Designing a minibinder against a DUF1330 domain-containing protein

The target is a DUF1330 domain-containing protein from Cytophagales.

Target sequence: MKLIQIFLPLYNSKGVIFKEALFEKIKAKITEDFGGLTAYQRSPAIGLWKEDDKKTVKDDIIIYEVMAEKFEKIYWKKYKTELENVFSQDVIIIRVMNIQLV

Starting binder sequence: SPLERLLKDLGDMLEFYADAAGKSLEDVKAALEDLEEKLKKAEDAVDVAFVLMDFFFYIVDAFKLNEEDADELNAILNKYFKAYAAEEEAEEAQ

The two are predicted to dock like this:
């Protein structure tokens, strides 16, 4: 079984937050295609309040996780391309790991 | 228009491969009409991106495209997306 992680920026290159509707449509699409997802927002919240809230907010990453029986490289390459287009990013990271469910 | 160019380029490509894929010209026409309808209903760039992505997956599977043909298809679709995005930016600037 595969765990697929899609790393999405919360902020654009100018430090402006992407619209919530964008993330809602992406979540809806992944749910439709794979039957569900787990979404995390990773923020180093504890250390941030001391020195630079601006940097911390700009560094936030959203991770969408999908569990699938197999990884279809051609399909995930296309997902990567479309997400790069939508976020106007040179690179959107998609990580694939082998996992076992207990 | 970008949409007319997209449909022409896709038609040329898919009709070329249709016989080898066991698809009729009616199958190609139906796929393109469905794409056109969905693209006309799209409200923003993310809608367009996902419509194009669904079409890509359908064609790759239905026409059994190899990697090179899938890259050609991707290039045609991405050209449309960029044209759509450029027009959207121009309209917002007015």
């Amino acid at each position: 079984m595969k765990l697929i992680q899609i790393f999405l920026p919360l902020y654009n290159s100018k430090g402006v937050i992407f619209k919530e509707a964008l993330f809602e449509k992406i979540k809806a699409k992944i749910t439709e295609d794979f039957g569900g997802l787990t979404a995390y927002q990773r923020s180093p919240a504890i250390g941030l309040w001391k020195e630079d809230d601006k940097k911390t907010v700009k560094d936030d990453i959203i991770i969408y996780e999908v569990m699938a029986e197999k990884f279809e490289k051609i399909y995930w390459k296309k997902y990567k391309t479309e997400l790069e287009n939508v976020f106007s990013q040179d690179v959107i990271i998609i990580r694939v790991m082998n996992i076992q469910l207990v | 228009s970008p949409l007319e160019r997209l449909l022409k380029d896709l038609g040329d490509m898919l009709e070329f491969y249709a016989d080898a894929a066991g698809k009729s010209l009616e199958d190609v026409k139906a796929a393109l009409e469905d794409l056109e309808e969905k693209l006309k209903k799209a409200e923003d760039a993310v809608d367009v991106a996902f419509v194009l992505m669904d079409f890509f997956f359908y064609i790759v599977d239905a026409f059994k495209l190899n990697e090179e043909d899938a890259d050609e298809l991707n290039a045609i679709l991405n050209k449309y997306f960029k044209a759509y995005a450029a027009e959207e930016e121009a309209e917002e600037a007015q």

Every structure here is computed, and every effect rests on a prediction about the interface rather than a measurement.

The first round makes the replacement Phe56Lys in the binder's third helix, where phenylalanine rests against target Ile74 and Lys78. Is this variant worth pursuing for binding? No, it is predicted to bind far worse, and the starting design remains the parent sequence, the one on which replacements are made. No reliable bound arrangement emerges, possibly because the new positive charge repels target Lys78.

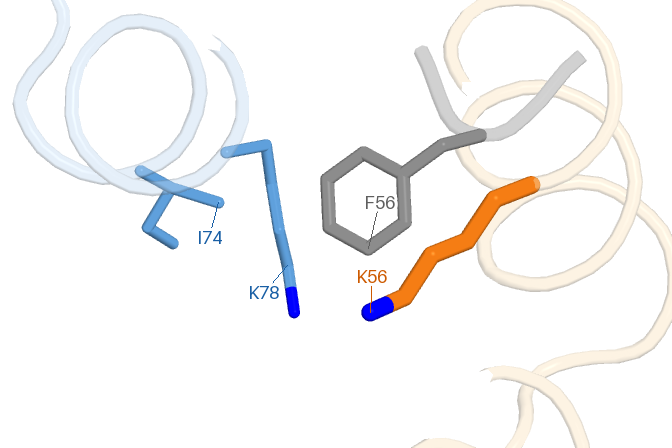
Phe56Lys beside target Ile74 and Lys78, with the old side chain gray, the new one orange and target residues blue. Here and below, any dashes link polar atoms that lie close in one sampled model; some don't hold up in repeat predictions, and the text doesn't count them.

In the binder's fourth helix, Asn74 hydrogen-bonds to target Lys78. Is Asn74Glu harmful or helpful to the complex? Neither; it is predicted to be roughly neutral and is not kept. Glutamate lies against Lys78 without forming a salt bridge, apparently trading one modest contact for another.

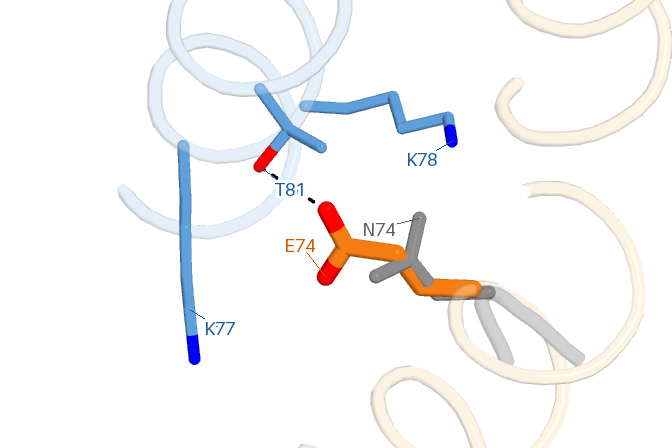
Asn74Glu with target Lys77, Lys78 and Thr81.

Consider Phe56Tyr, which adds a hydroxyl to the binder ring touching target Ile74 and Lys78. Does it raise, lower or preserve binding? It preserves predicted binding, and the parent sequence stands. Tyrosine keeps the Lys78 contact but loses Ile74, suggesting that this position need not touch both.

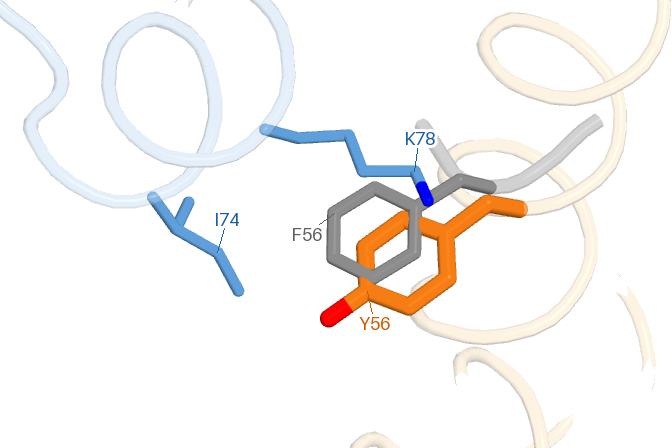
Phe56Tyr with target Ile74 and Lys78.

Ala49, in the binder's third helix, sits against target Glu82. Does binding survive Ala49Leu intact? No, it is predicted to weaken, so alanine stays. Leucine reaches target Val86 as well as Glu82, while binder Met53 loses target Lys29. The larger side chain may crowd a spot where the two proteins fit closely.

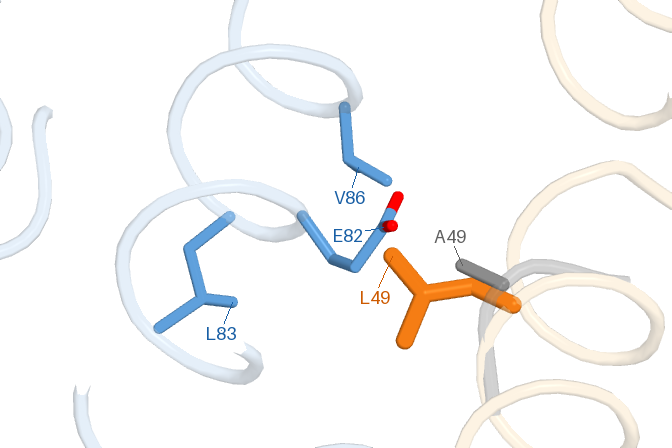
Ala49Leu with target Glu82, Leu83 and Val86.

Phe56Asp puts a small acid in place of the binder ring beside target Ile74 and Lys78. Is this variant predicted to bind more strongly? No, it appears comparable and is set aside. Aspartate forms a salt bridge with Lys78, which may offset the loss of the Ile74 contact and of the links from binder Met53 to target Lys29 and binder Asn74 to target Lys78.

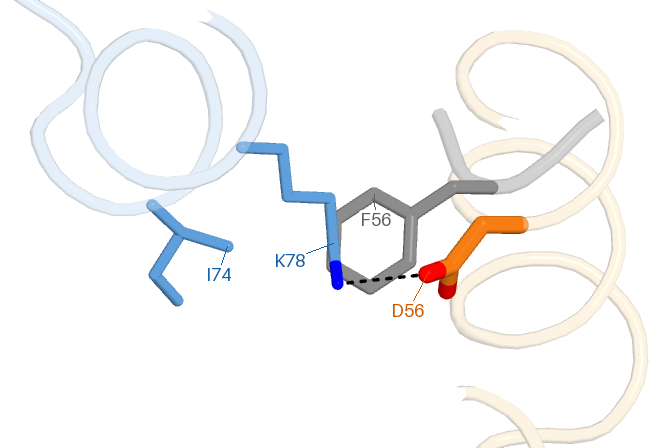
Phe56Asp with target Ile74 and Lys78.

Asp44Lys reverses the charge of a binder loop residue that forms a salt bridge with target Lys25. Does the variant outperform the parent sequence at binding? No, they are predicted to perform alike, and aspartate stays. The lysine only grazes Lys25, and binder Met53 loses target Lys29. The bridge seems dispensable, perhaps because binder Asp47 also pairs with Lys25.

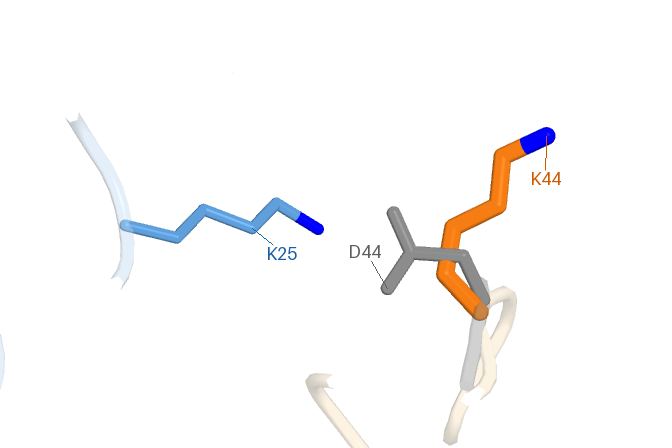
Asp44Lys with target Lys25.

Ala21, in the binder's first helix, has no consistent contact with the target. Is Ala21Ser worth pursuing? Not for binding, which is predicted to be unchanged, so it is dropped. Serine makes no lasting contact either, which probably explains the result.

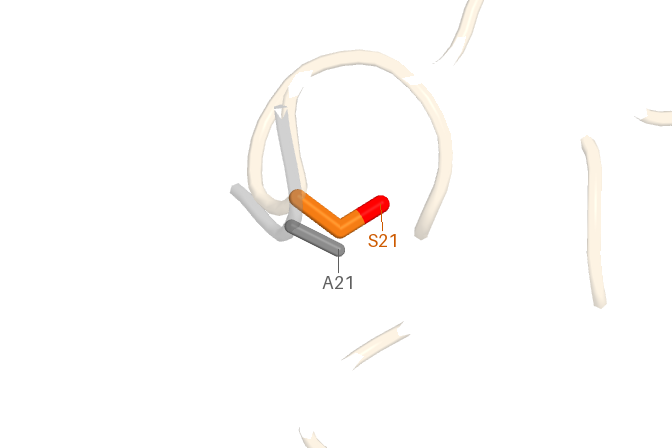
Ala21Ser, with no target residue close enough to draw.

The next round combines Phe50Tyr, Phe56Leu and Phe81Ile. In the binder's third helix, Phe50 touches target Ile26 and Lys29, and Phe56 touches target Ile74 and Lys78; in its fourth, Phe81 meets target Asn85. Is the combination harmful or helpful? Neither, by prediction, and the parent sequence stands.

Tyr50 lies against target Lys29 and Tyr79 and hydrogen-bonds to the latter, Leu56 keeps Lys78, and Ile81 keeps Asn85. The binder shifts, so that its Glu43 pairs with target Lys25 and its Asp44 leans on target Leu22 and Lys25. Binder Met53 and Asp54 lose target Lys29, and Asp54 moves away from the like charge of target Asp33. These gains and losses may cancel.

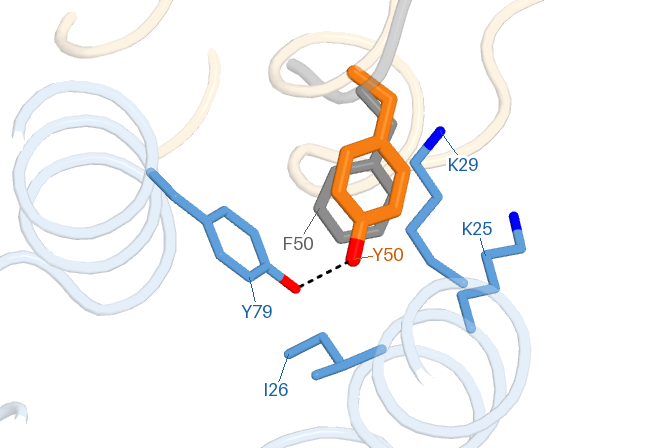
Phe50Tyr with target Lys25, Ile26, Lys29 and Tyr79.

Consider Asn78Glu in the binder's fourth helix, where asparagine hydrogen-bonds to target Asn85. Does it raise, lower or preserve binding? It raises predicted binding, and the variant becomes the parent sequence. Glutamate keeps the Asn85 bond, touches target Thr81 and forms a salt bridge with target Lys78, while binder Val60 gains target Tyr75. The longer reach plausibly outweighs the cost of sitting near negatively charged target Glu82.

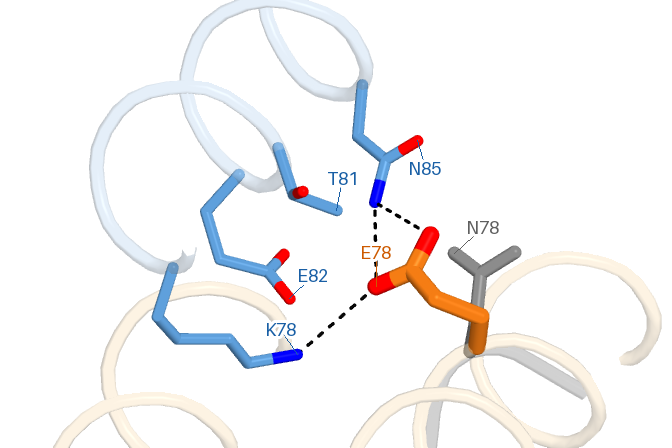
Asn78Glu with target Lys78, Thr81, Glu82 and Asn85.

Leu52Phe, Glu67Arg and Glu78Arg come together. Binder Leu52, in the third helix, grazes target Lys78; in the fourth, Glu67 pairs with target Lys73 and Lys77, and Glu78 engages target Lys78, Thr81 and Asn85. Does binding survive intact? No, it is predicted to weaken greatly, and none is kept.

Neither arginine holds a steady contact, and Phe52 only brushes target Glu82. Binder Phe57 trades target Tyr79 for Ile74, while binder Met53 and Val60 lose target Lys29 and Ile74, respectively. Positive charges facing a lysine-rich surface are a likely cause, though no replacement is tested alone.

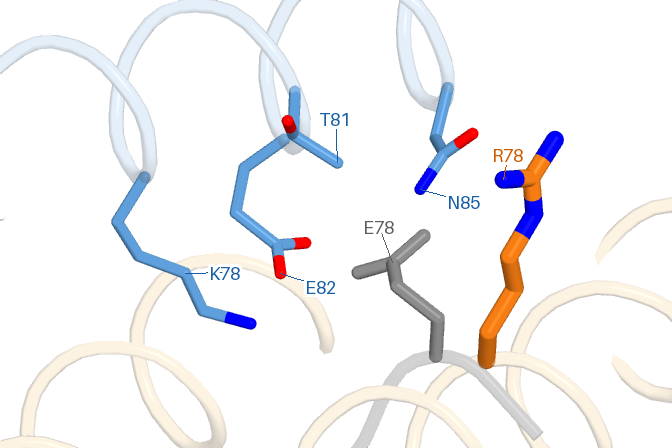
Glu78Arg with target Lys78, Thr81, Glu82 and Asn85.

Another round joins Asp47Tyr, Met53Ser and Phe81Ser. In the binder's third helix, Asp47 pairs with target Lys25 and Met53 nestles among target Lys29, Lys78, Tyr79 and Glu82; binder Phe81 meets target Asn85. Is the variant predicted to bind more strongly? No, it appears to bind far more weakly and is discarded.

Tyr47 has no stable partner and Ser53 scarcely reaches the target, although Ser81 hydrogen-bonds to Asn85 and binder Lys82 also touches it. Binder Val46 and Val60 lose target Val86 and Tyr75, respectively, and binder Glu78 moves away from target Glu82. Losing a salt bridge together with nonpolar bulk probably loosens the interface.

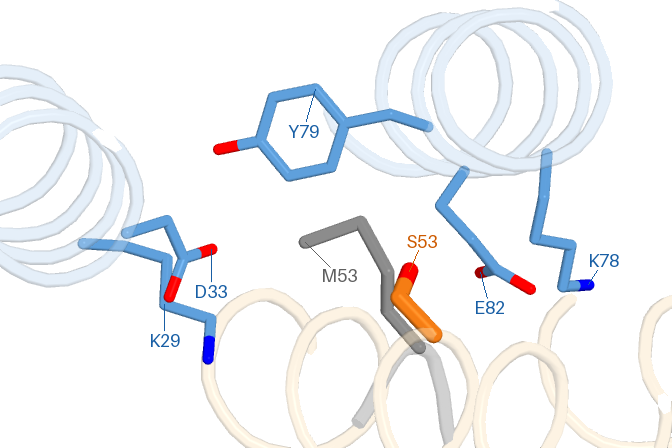
Met53Ser with target Lys29, Asp33, Lys78, Tyr79 and Glu82.

Tyr58Trp and Lys64Gly, at binder helix and loop sites without steady target contact, accompany Glu78Gln, where glutamate engages target Lys78, Thr81 and Asn85. Does this variant outperform the parent sequence? No, their predicted binding is alike, so the parent sequence stays. Trp58 and Gly64 remain unengaged. Glutamine keeps Thr81 and Asn85 while shedding both the salt bridge and the like-charge pairing with target Glu82, suggesting that reach and hydrogen bonding matter more here than negative charge.

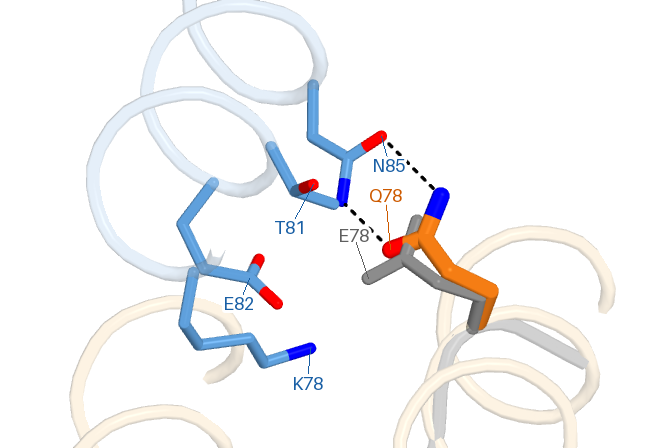
Glu78Gln with target Lys78, Thr81, Glu82 and Asn85.

Glu78Thr changes only that binder glutamate, which spans target Lys78, Thr81 and Asn85. Is the variant worth pursuing for binding? No, it is predicted to bind far worse, and glutamate stays. Threonine just skims Thr81 and Asn85; binder Phe81 gains target Val86, but binder Val60 loses target Tyr75. The short, branched side chain probably cannot reach to make the hydrogen bond, and it is also less suited to a helix.

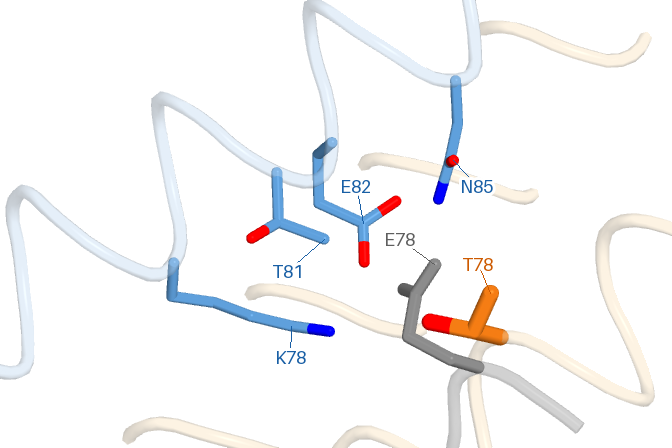
Glu78Thr with target Lys78, Thr81, Glu82 and Asn85.

Asp44Glu lengthens the binder loop acid that pairs with target Lys25. Is it harmful or helpful to the complex? Helpful, according to the prediction, and it joins Glu78 in the parent sequence. Glutamate makes the same salt bridge, so the contacts do not explain the gain.

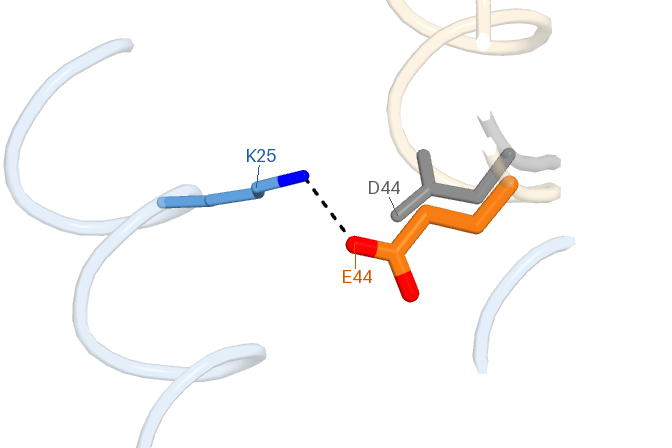
Asp44Glu with target Lys25.

Consider Glu4Lys, Met53Ile and Leu77Gln together. Binder Glu4, in the first helix, has no steady target contact; Met53 touches target Lys29, Lys78, Tyr79 and Glu82; and Leu77, in the fourth helix, grazes target Lys78. Does the set raise, lower or preserve binding? It raises predicted binding, and all three enter the parent sequence.

Lys4 remains unengaged, Ile53 keeps Tyr79 and Glu82, and Gln77 hydrogen-bonds to Lys78. Binder Phe50 also gains target Lys25. The new hydrogen bond or a snugger fit at position 53 could be responsible, but their contributions cannot be separated.

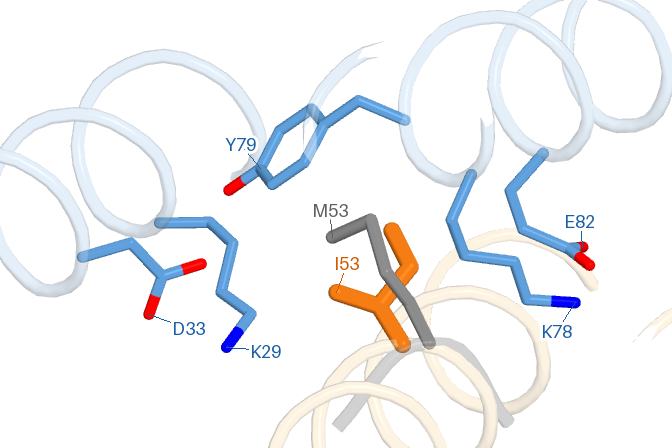
Met53Ile with target Lys29, Asp33, Lys78, Tyr79 and Glu82.

Ala45Glu, Asp47Tyr and Phe56Glu all fall in the binder's third helix. Ala45 brushes target Val86, Asp47 pairs with target Lys25, and Phe56 rests against target Ile74 and Lys78. Does binding survive intact? No, predicted binding falls sharply, and the set is dropped. With no dependable bound arrangement, there are no contacts to explain why. Asp47Tyr has now appeared in two large declines, which makes it a suspect without isolating its effect.

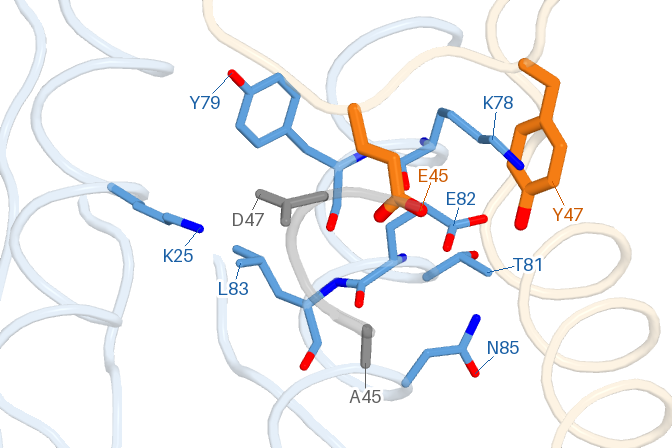
Ala45Glu and Asp47Tyr, laid onto the parent sequence's pose, with target residues including Lys25, Glu82 and Asn85.

Phe50Tyr, Leu65Met and Glu78Arg share a round. Binder Phe50 lies against target Lys25, Ile26 and Lys29, and loop residue Leu65 skims target Ile74. Binder Glu78 engages target Thr81 and Asn85, now without its salt bridge. Is the variant predicted to bind more strongly? No, it appears far weaker and is not kept.

Tyr50 retains its neighbors and hydrogen-bonds to the backbone of target Lys25 and Ile26. Met65 still skims Ile74, which binder Glu67 now touches. Arg78 loses Asn85 and hardly meets Thr81, a plausible cause given the threonine result, though the other replacements may contribute.

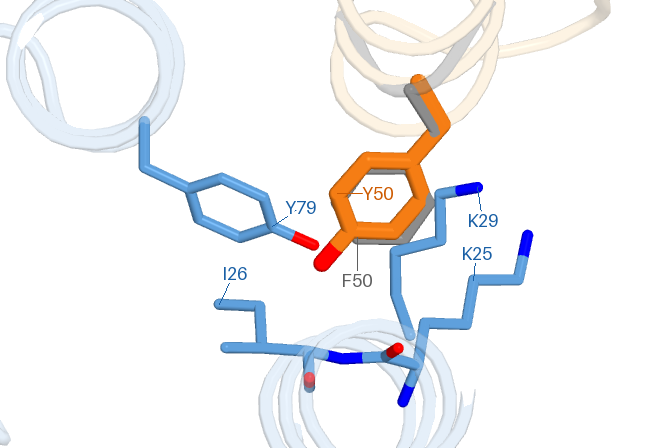
Phe50Tyr with target Lys25, Ile26, Lys29 and Tyr79.

Asn74Ser shortens a fourth-helix binder residue that hydrogen-bonds to target Lys78. Does the variant outperform the parent sequence at binding? No, they are predicted to perform alike, and asparagine stays. Serine bonds to the same lysine, so it appears to do the same job.

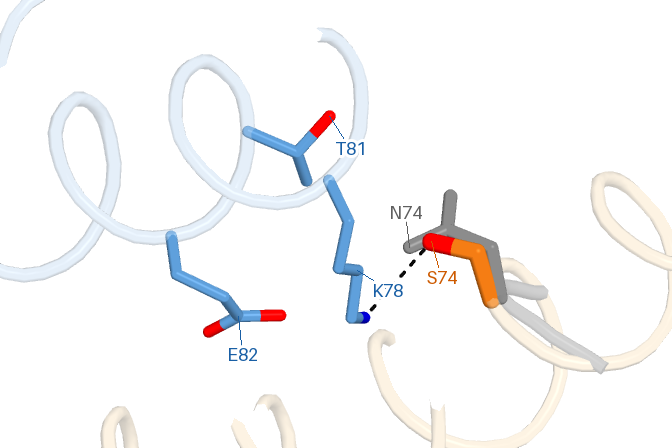
Asn74Ser with target Lys78, Thr81 and Glu82.

Ala45Ser adds a hydroxyl where the binder's third helix lightly touches target Val86. Is it worth pursuing? Not for binding, which is expected to be unchanged, so alanine stays. Serine's contact with Val86 is just as faint, and the hydroxyl seemingly finds no partner.

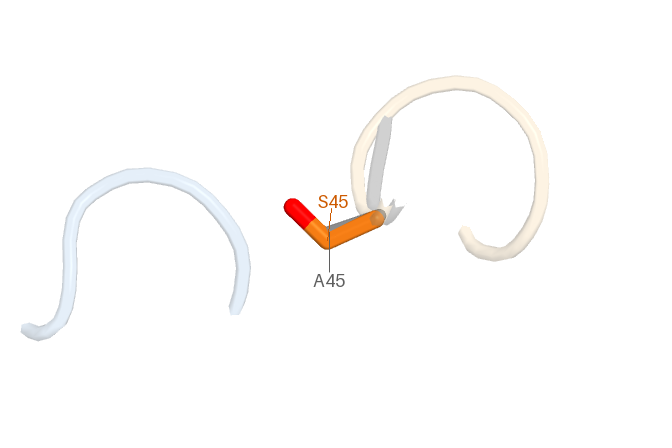
Ala45Ser, with no target residue close enough to draw.

The best design overall carries Glu4Lys, Asp44Glu, Met53Ile, Leu77Gln and Asn78Glu. It is predicted to bind far better than the starting design, with a confidently modelled interface.

Final binder sequence: SPLKRLLKDLGDMLEFYADAAGKSLEDVKAALEDLEEKLKKAEEAVDVAFVLIDFFFYIVDAFKLNEEDADELNAIQEKYFKAYAAEEEAEEAQ

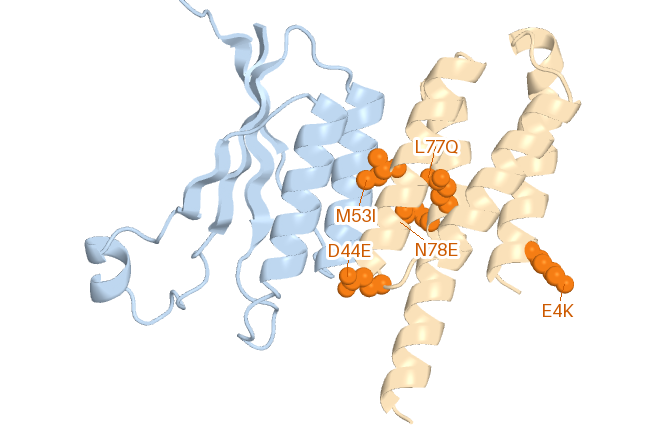
The final complex, with the target pale blue, the binder pale orange and side chains that differ from the start as orange spheres.

The predictions favor a binder with a nonpolar third-helix face bordered by acids and hydrogen-bonding groups. Binder Val46 covers target Leu22 and Val86, Phe50 covers target Lys25, Ile26 and Lys29, and Leu52, Ile53, Phe56, Phe57 and Val60 line the target helix from Ile74 to Glu82. Acids meet the target's lysines: binder Glu44 and Asp47 pair with Lys25, Asp54 with Lys29, and Asp71 with Lys77. In the fourth helix, polar side chains at binder positions 74 and 77 bond to target Lys78, and binder position 78 favors glutamate, or probably glutamine, long enough to reach target Thr81 and Asn85.

Binder position 56 tolerates tyrosine and aspartate, but the predictions disfavor lysine there, as well as leucine in place of the small Ala49 and threonine at 78. They also argue against combinations that bring arginine to binder positions 67 or 78, or that strip away the acid at 47 and the nonpolar bulk at 53.